# Fitting a nanobody to a leucine-rich helix and an acidic loop

How can one binder cover exposed hydrocarbon while also satisfying nearby charges and backbone groups that are comfortable in water? That is the problem at this site on a carrier domain-containing protein from Verrucomicrobiae, where a leucine-rich helix lies beside a stretch rich in glycine and acidic residues. All structures here are computed, and every effect on binding is a prediction drawn from them rather than a measurement.

Target sequence: METQTLIERFLVEEILVGTREALGATEPLVGPGGLLDSLGLLRLIQFLEETFQIRVGDGDVGEEHFGTLERLARFVDSKRAEGERS

Starting nanobody: QVQLVESGGGLVQPGGSLRLSCAASGFFIMIYRLSWVRQAPGEGFEWVSSIDVLGSTEDGDSAKGRFTTSRDDAKNTLYLQMSNLQPEDTGVYYCATSRPYDPPDDYSSWGQGTQVTVSS

Backbone model:
Amino acid sequence: METQTLIERFLVEEILVGTREALGATEPLVGPGGLLDSLGLLRLIQFLEETFQIRVGDGDVGEEHFGTLERLARFVDSKRAEGERS
Amino acid sequence: QVQLVESGGGLVQPGGSLRLSCAASGFFIMIYRLSWVRQAPGEGFEWVSSIDVLGSTEDGDSAKGRFTTSRDDAKNTLYLQMSNLQPEDTGVYYCATSRPYDPPDDYSSWGQGTQVTVSS
Repeated sequence: METQTLIERFLVEEILVGTREALGATEPLVGPGGLLDSLGLLRLIQFLEETFQIRVGDGDVGEEHFGTLERLARFVDSKRAEGERS
Repeated sequence: QVQLVESGGGLVQPGGSLRLSCAASGFFIMIYRLSWVRQAPGEGFEWVSSIDVLGSTEDGDSAKGRFTTSRDDAKNTLYLQMSNLQPEDTGVYYCATSRPYDPPDDYSSWGQGTQVTVSS
């Protein structure tokens, strides 16, 4: 299952329960106009670390990586590739 | 790229007021406990106040009744409203972040500080 699909499923089923069935790849997730509040973002980070066996550091949580679903999926894939080598 | 920049300091007379700002860039502050810490000339660091991710504040003895800490996560900014300032409040004021589950004084990032001087 693709990284983006797993993340979308988690967000729809666990965080945004009952409000929608899907997310646009470029919809704002975090930041101005974003869908996630602080607690939702913390739960998302926990899910990412547990599901993909990656570490999300302080410098990682910003618009570049967490701003949209597609950016987040790209960030997760990048971290997974790093973890396989180290 | 992770950066905290304090501003709003300056010279003020006893009894005066100042509003400090701490602007964050490169990361979202919304998942962090945010703190104000100050250092008077020749002294160590003194914790002033903190605000958690839900907006709940804790104040040190020096801040109670006079200072109000707030956050605006949409603007990625922490604020400190100071009133009834006294010469003892003189110092460099820093903002700092900590993770909600880390020890309270285990700060992840610090700003460069802004000078507050209370003098007649």

Numbering is sequential along each chain and follows no antibody scheme. Target residues are always called such; all others belong to the nanobody, whose binding loops are CDR1, CDR2 and CDR3. Each variant is made from, and compared with, the baseline, meaning the best design so far.

## CDR1 and its neighbors

What happens with leucine in place of Gly26, threonine in place of Val53 and asparagine in place of Arg99? Gly26 and Val53 only graze the target, while Arg99 forms a salt bridge with target Asp58 and a hydrogen bond to the backbone of target Val56.

Result: Predicted affinity is lower, and the binding pose is uncertain. Short, neutral asparagine cannot form the salt bridge, which may contribute, but the replacements cannot be judged separately.

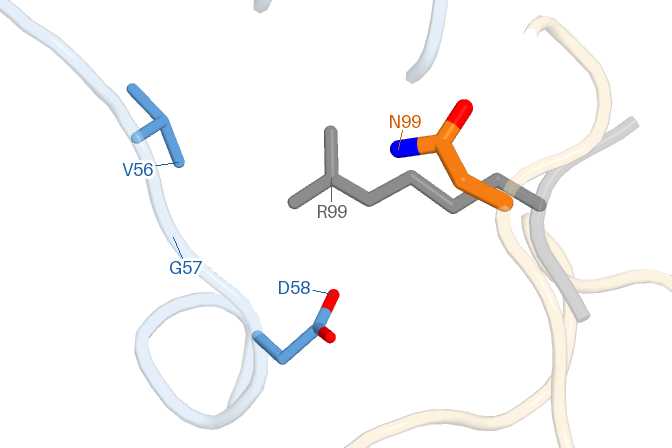
Asparagine in place of Arg99 near target Val56, Gly57 and Asp58, with the old side chain gray, the new one orange and target residues blue. Dashes in these pictures mark polar contacts in a single prediction; the discussion ignores those that don't recur across predictions.

What does asparagine in place of Phe27 do? This CDR1 ring makes only glancing contact with target Asp58, Val61 and Gly62.

Result: It is predicted to weaken binding greatly, and no reliable pose emerges. Such light contacts do not explain the loss; the ring may help hold CDR1 in shape.

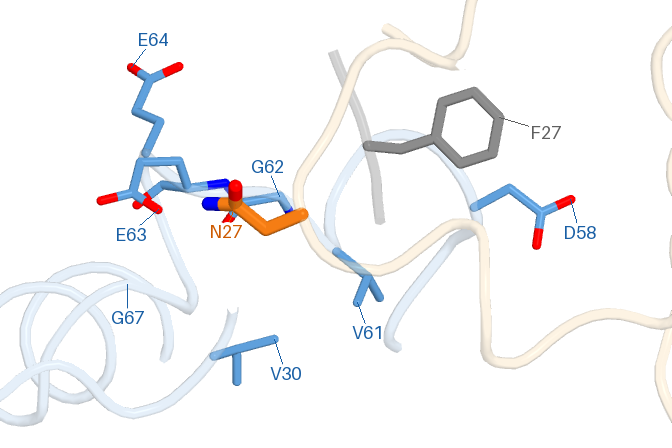
Asparagine in place of Phe27, overlaid on the baseline pose near target Asp58, Val61 and Gly62.

How about lysine in place of Phe28 and tyrosine in place of Met30? Phe28 lies against target Val30, Gly31 and Val61 through Glu63, pairing backbones with target Val61. Met30 rests on target Asp37, Ser38 and Leu41, with a backbone hydrogen bond to that serine.

Result: The predicted loss is large, and the complex cannot be modeled with confidence. A charge at one packed position or a bulky ring at the other could be responsible.

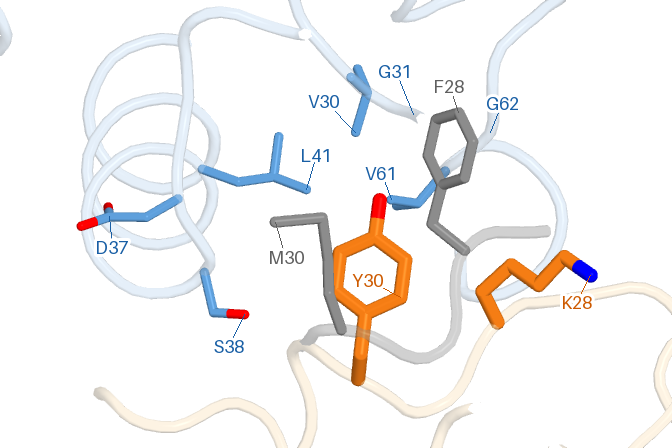
Lysine in place of Phe28 and tyrosine in place of Met30, near target Val30, Ser38, Leu41 and Val61.

What follows from serine in place of Gly26 and tyrosine in place of Phe28? Gly26 brushes target Gly59 and Gly62, and the Phe28 ring reaches target Glu63 without hydrogen bonding to it.

Result: The pair is predicted to improve binding, and both replacements enter the baseline. Ser26 remains peripheral. Tyr28 keeps the backbone pairing and most of the packing, and adds hydrogen bonds to the side chain and backbone of target Glu63. Its hydroxyl is a plausible source of the gain, though Ser26 may contribute.

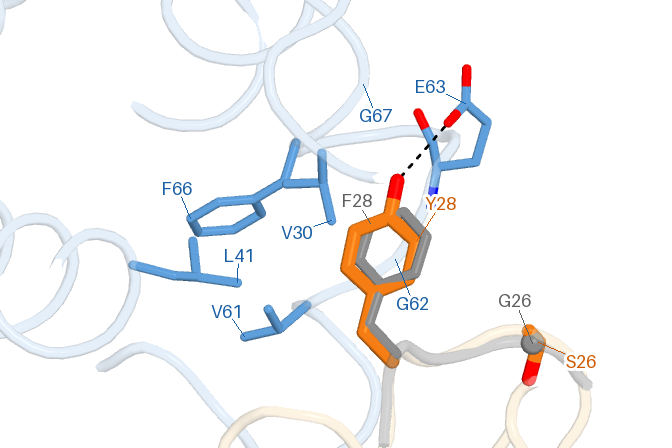
Tyrosine in place of Phe28 and serine in place of Gly26, with target Val30, Val61, Gly62 and Glu63.

What is the effect of aspartate in place of Met30 and asparagine in place of Arg99? Met30 now touches target Val30 as well as Asp37, Ser38 and Leu41, and Arg99 pairs with target Asp58.

Result: Predicted affinity is much lower, with no dependable pose. Adding a negative charge and removing a positive one probably suits this acidic surface poorly.

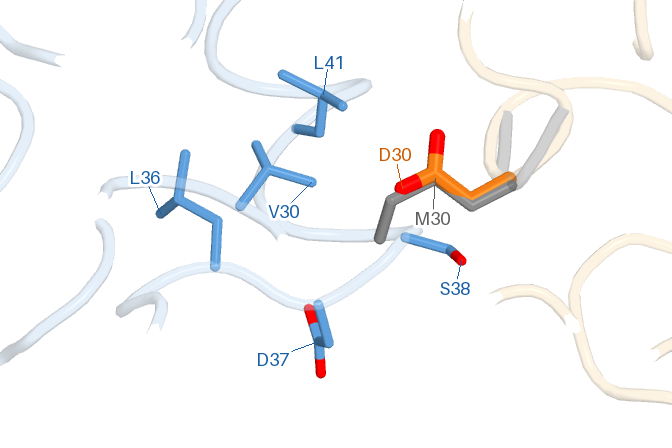
Aspartate in place of Met30, overlaid on the baseline pose near target Asp37, Ser38 and Leu41.

How does the nanobody fare with leucine in place of Tyr28 and arginine in place of Ile31? Tyr28 bonds to target Glu63, while Ile31 nestles against target Leu41, Leu42 and Val61.

Result: This variant is predicted to impair binding severely, and its placement is unresolved. Leucine lacks the ring and hydroxyl, and arginine would bring a charge into a hydrophobic patch, so both may carry a cost.

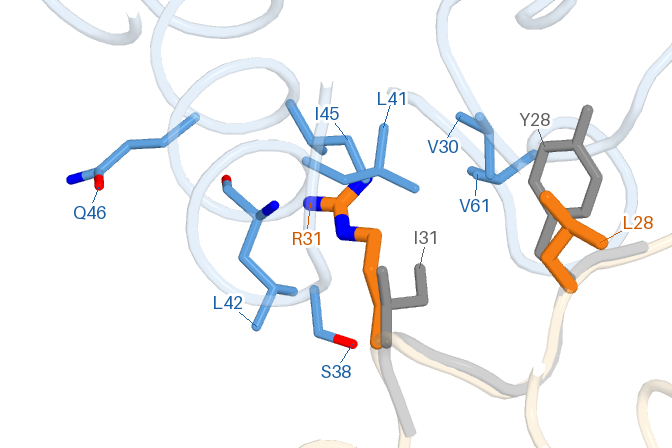
Leucine in place of Tyr28 and arginine in place of Ile31, overlaid on the baseline pose near target Val30, Leu41, Leu42 and Val61.

## The flanks at target Leu39 and Asp58

What comes of tyrosine in place of Leu54 and asparagine in place of Ser108? Leu54 in CDR2 leans on target Leu39, and Ser108 in CDR3 hydrogen bonds to target Asp58.

Result: Together they are predicted to weaken binding. Asn108 keeps the hydrogen bond, but Tyr54 scarcely reaches target Leu39. Looser hydrophobic packing is a possible cause, although neither replacement is tested alone.

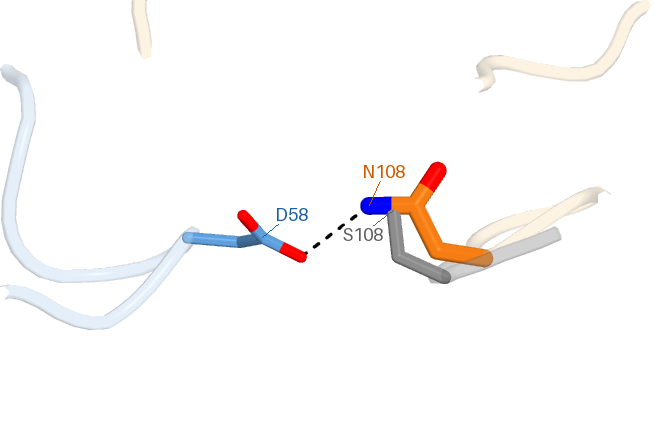
Asparagine in place of Ser108, beside target Asp58.

What about leucine in place of Tyr28, leucine in place of Arg99 and proline in place of Ser109? Tyr28 and Arg99 engage target Glu63 and Asp58 respectively, and Ser109 skims that aspartate.

Result: A large predicted loss follows, without a trustworthy pose. The leucine side chains cannot hydrogen bond to either acid, and proline may also distort the base of CDR3.

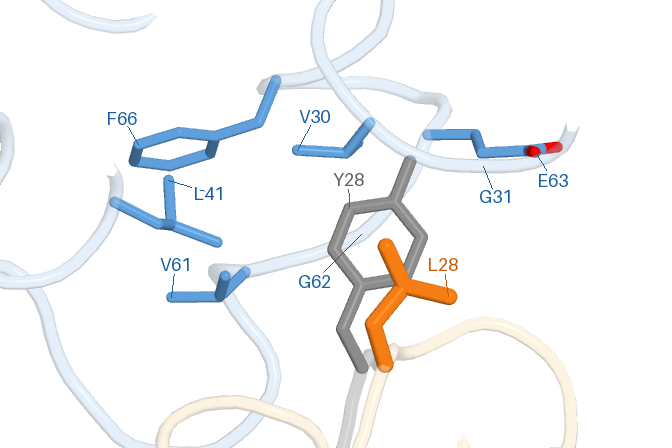
Leucine in place of Tyr28, near target Val30, Val61, Gly62 and Glu63.

## The aromatic pair in CDR1

How does serine in place of Phe27 affect binding? The ring still sits at the fringe of target Asp58, Val61 and Gly62.

Result: Predicted affinity is far lower, and the new contacts cannot be assigned. Serine thus behaves like asparagine here, suggesting that the loop needs hydrophobic bulk even where it hardly meets the target.

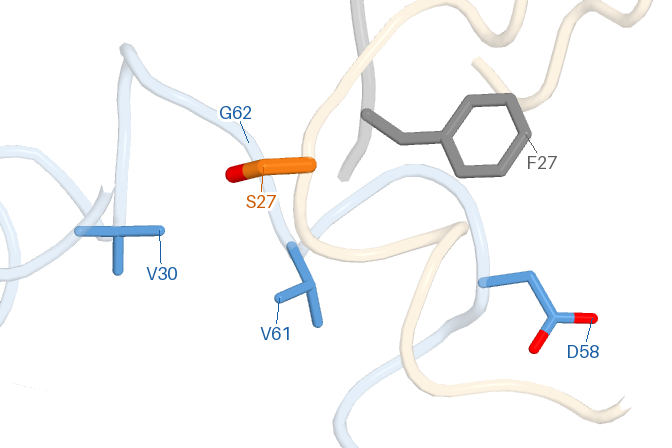
Serine in place of Phe27, overlaid on the baseline pose near target Asp58, Val61 and Gly62.

What do alanine in place of Tyr28 and asparagine in place of Met30 do? Both original side chains touch target Val30, with Tyr28 extending to target Glu63 and Met30 to target Leu41.

Result: They are predicted to weaken binding sharply, leaving the pose in doubt. The likely reason is that they strip much of the nonpolar surface from this face of CDR1.

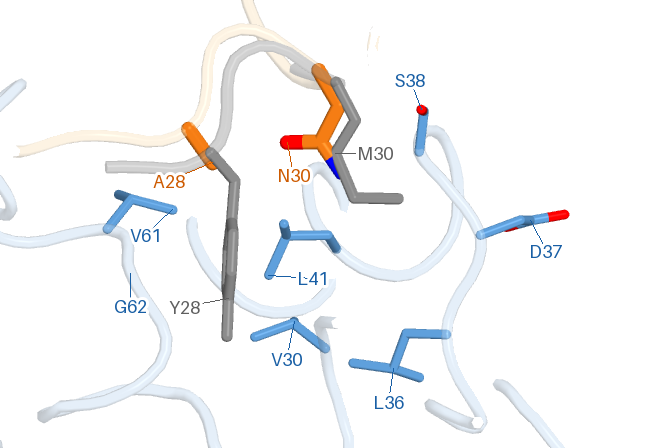
Alanine in place of Tyr28 and asparagine in place of Met30, near target Val30, Ser38, Leu41 and Val61.

What does leucine in place of Tyr28 do on its own? The tyrosine covers target Val30 and Val61 through Glu63, hydrogen bonding to the glutamate.

Result: The replacement is predicted to impair binding. Leu28 retains the backbone pairing with target Val61 and still meets target Val30 and Gly62, but loses the other packing and the bonds to target Glu63. Hydrophobicity alone apparently cannot match tyrosine's reach and polar tip.

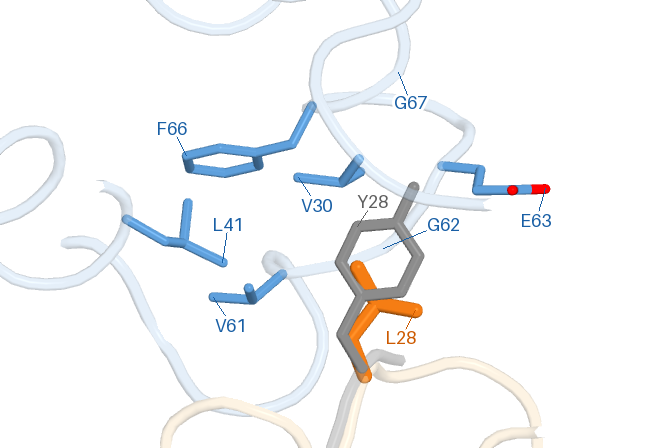
Leucine in place of Tyr28, with target Val30, Val61, Gly62 and Glu63.

## Target Asp58 and the adjoining helix

What changes with threonine in place of Arg99? The arginine reaches both the carboxylate of target Asp58 and the backbone of target Val56.

Result: Predicted affinity is lower. Thr99 makes neither bond and only brushes target Asp58, and Tyr32 also loses its hydrogen bond to that aspartate. Arginine's length and charge may therefore support a neighbor's contact as well as its own.

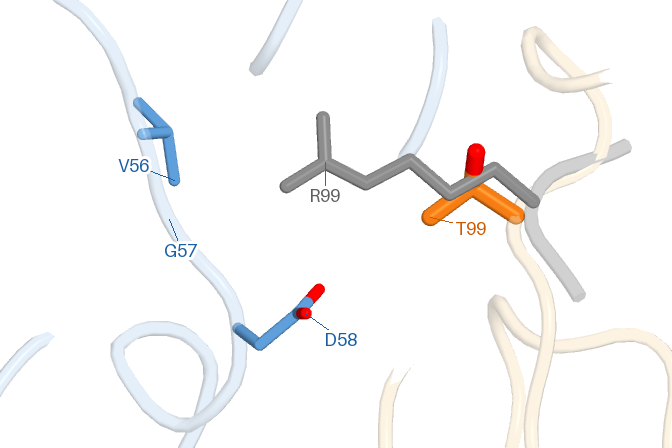
Threonine in place of Arg99, near target Val56, Gly57 and Asp58.

How do phenylalanine in place of Tyr28 and valine in place of Tyr32 compare with the baseline? Tyr28 bonds to target Glu63, while Tyr32 lies against target Asp58 and bonds to its side chain and backbone.

Result: The outcome is a predicted loss. Both new residues still pack against the target, but the side-chain hydrogen bonds disappear. This suggests that one or both hydroxyls matter.

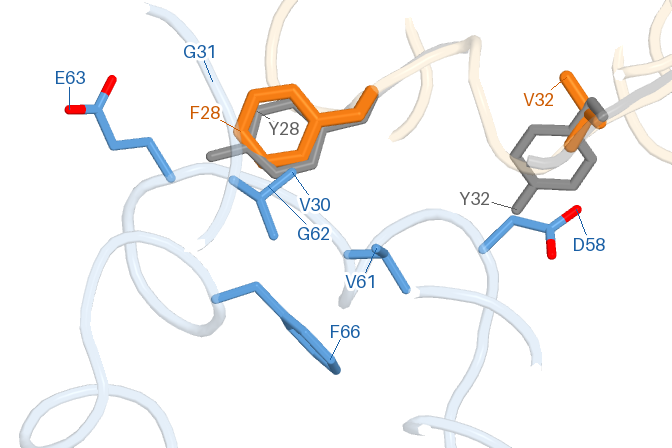
Phenylalanine in place of Tyr28 and valine in place of Tyr32, with target Val30, Asp58, Val61 and Glu63.

What happens with tyrosine in place of Ile31? The isoleucine sits where target Leu41 and Leu42 on the helix meet target Val61.

Result: It is predicted to impair binding greatly. Tyr31 keeps those contacts and adds target Ile45, but its neighbors shift. Tyr28 gains target Pro32 while losing its packing on target Val61 and its bond to the backbone of target Glu63. Arg99 trades its salt bridge with target Asp58 for one with target Glu49, and meets target Arg55. The larger ring seems to push the interface out of register despite the new contacts.

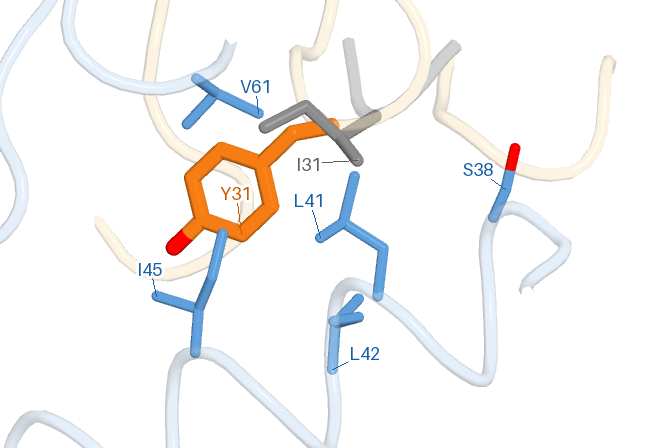
Tyrosine in place of Ile31, among target Leu41, Leu42, Ile45 and Val61.

What is the effect of arginine in place of Ser108? The serine offers a hydrogen bond to target Asp58.

Result: This replacement is predicted to strengthen binding and joins the baseline. Arg108 lies against target Asp58 and forms a salt bridge with it. As the only change, it earns the credit, probably because it supplies a complementary charge that serine and asparagine lack.

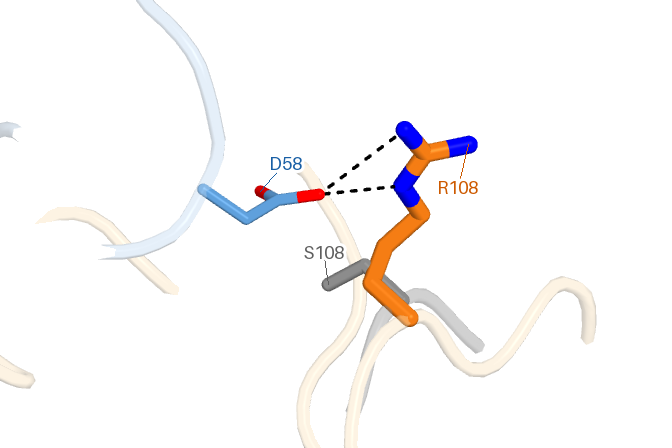
Arginine in place of Ser108, beside target Asp58.

## Contacts across the binding loops

What follows from tyrosine in place of Ser26, glutamine in place of Tyr28 and valine in place of Leu54? Ser26 grazes target Gly59 and Gly62, Tyr28 holds target Val30 and Val61 through Glu63, and Leu54 touches target Leu39.

Result: Predicted affinity is much lower. Tyr26 stays peripheral and Val54 still meets target Leu39, but Gln28 keeps only faint contact with target Val61 and Gly62. Arg108 also loses its packing against target Asp58. The contacts point to position 28, though the other replacements may share the cost.

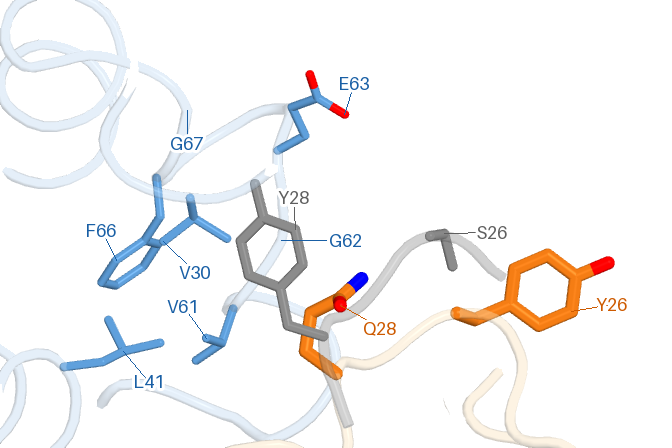
Glutamine in place of Tyr28 and tyrosine in place of Ser26, near target Val30, Val61, Gly62 and Glu63.

How about leucine in place of Ile29, alanine in place of Pro100 and phenylalanine in place of Tyr107? Pro100 rests on target Leu42, and the other two have no lasting contact with the target.

Result: There is a predicted gain, and all three replacements pass into the baseline. Ala100 still rests on target Leu42, while Leu29 and Phe107 make no steady contact. The contacts do not explain the gain; altered loop shape or flexibility is one possibility.

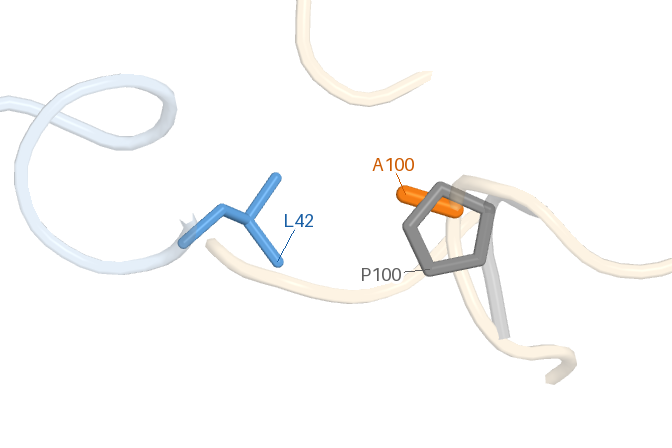
Alanine in place of Pro100, beside target Leu42.

What do leucine in place of Phe27 and asparagine in place of Tyr32 bring? In this baseline Phe27 lies against target Gly59, and Tyr32 both touches and hydrogen bonds to target Asp58.

Result: They are predicted to weaken binding greatly, and no convincing pose is found. Leucine may not support the loop as the ring does, and asparagine may be too short to stand in for tyrosine.

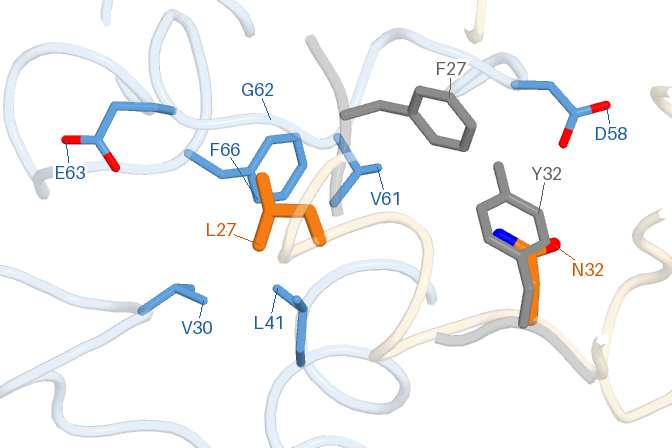
Leucine in place of Phe27 and asparagine in place of Tyr32, overlaid on the baseline pose near target Asp58, Val61 and Gly62.

What comes of arginine in place of Tyr32 and phenylalanine in place of Leu54? Tyr32 shares target Asp58 with Arg99 and Arg108, and Leu54 meets target Leu39.

Result: The predicted loss is large, and the arrangement of the complex is uncertain. Another arginine could crowd positive charge around the aspartate, or the ring at position 54 could fit poorly against the helix.

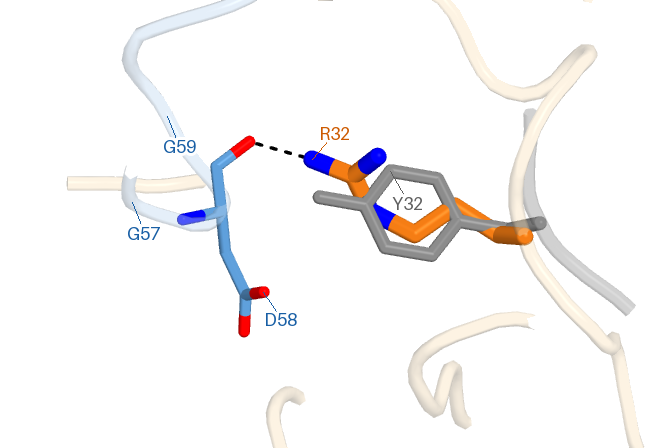
Arginine in place of Tyr32, near target Gly57, Asp58 and Gly59.

## The whole interface

The best design carries serine in place of Gly26, tyrosine in place of Phe28, leucine in place of Ile29, alanine in place of Pro100, phenylalanine in place of Tyr107 and arginine in place of Ser108. Its predicted affinity is far higher than that of the starting nanobody, and its interface is modeled with confidence.

Final nanobody: QVQLVESGGGLVQPGGSLRLSCAASSFYLMIYRLSWVRQAPGEGFEWVSSIDVLGSTEDGDSAKGRFTTSRDDAKNTLYLQMSNLQPEDTGVYYCATSRAYDPPDDFRSWGQGTQVTVSS

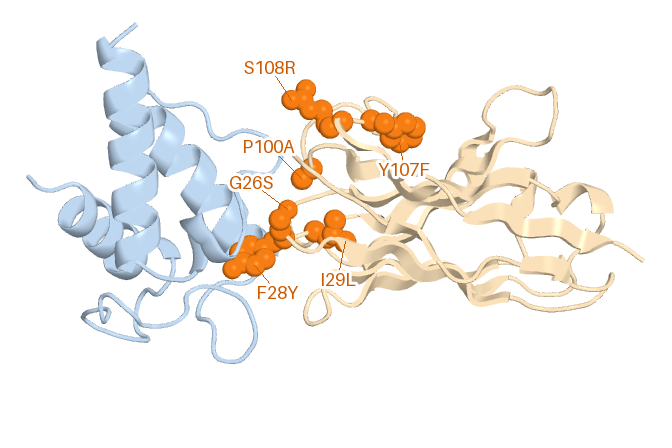
The final complex, with the target pale blue, the nanobody pale orange and side chains that differ from the start shown as orange spheres.

What does this target want from a binder? Along its acidic stretch, the predictions favor side chains that combine packing with a polar tip. Tyr28 lies along target Val61 through Glu63 and bonds to the glutamate, while Tyr32, Arg99 and Arg108 surround target Asp58 with a hydroxyl and long, positively charged side chains.

At the helix, the predictions favor nonpolar side chains of moderate size: Met30 against target Leu41, Ile31 against target Leu41 and Leu42, and Leu54 against target Leu39. Val53, Ala100 and Tyr101 complete the cover of target Leu42. Phenylalanine is also favored at position 27, despite its modest direct contact.

The predictions argue against small polar residues at position 27, leucine at 28, a bulky tyrosine at 31 and a short neutral residue at 99. Less certainly, because the evidence comes from combined replacements, they also disfavor putting charge at 30 or 31, giving up Tyr32 and placing an aromatic ring at 54.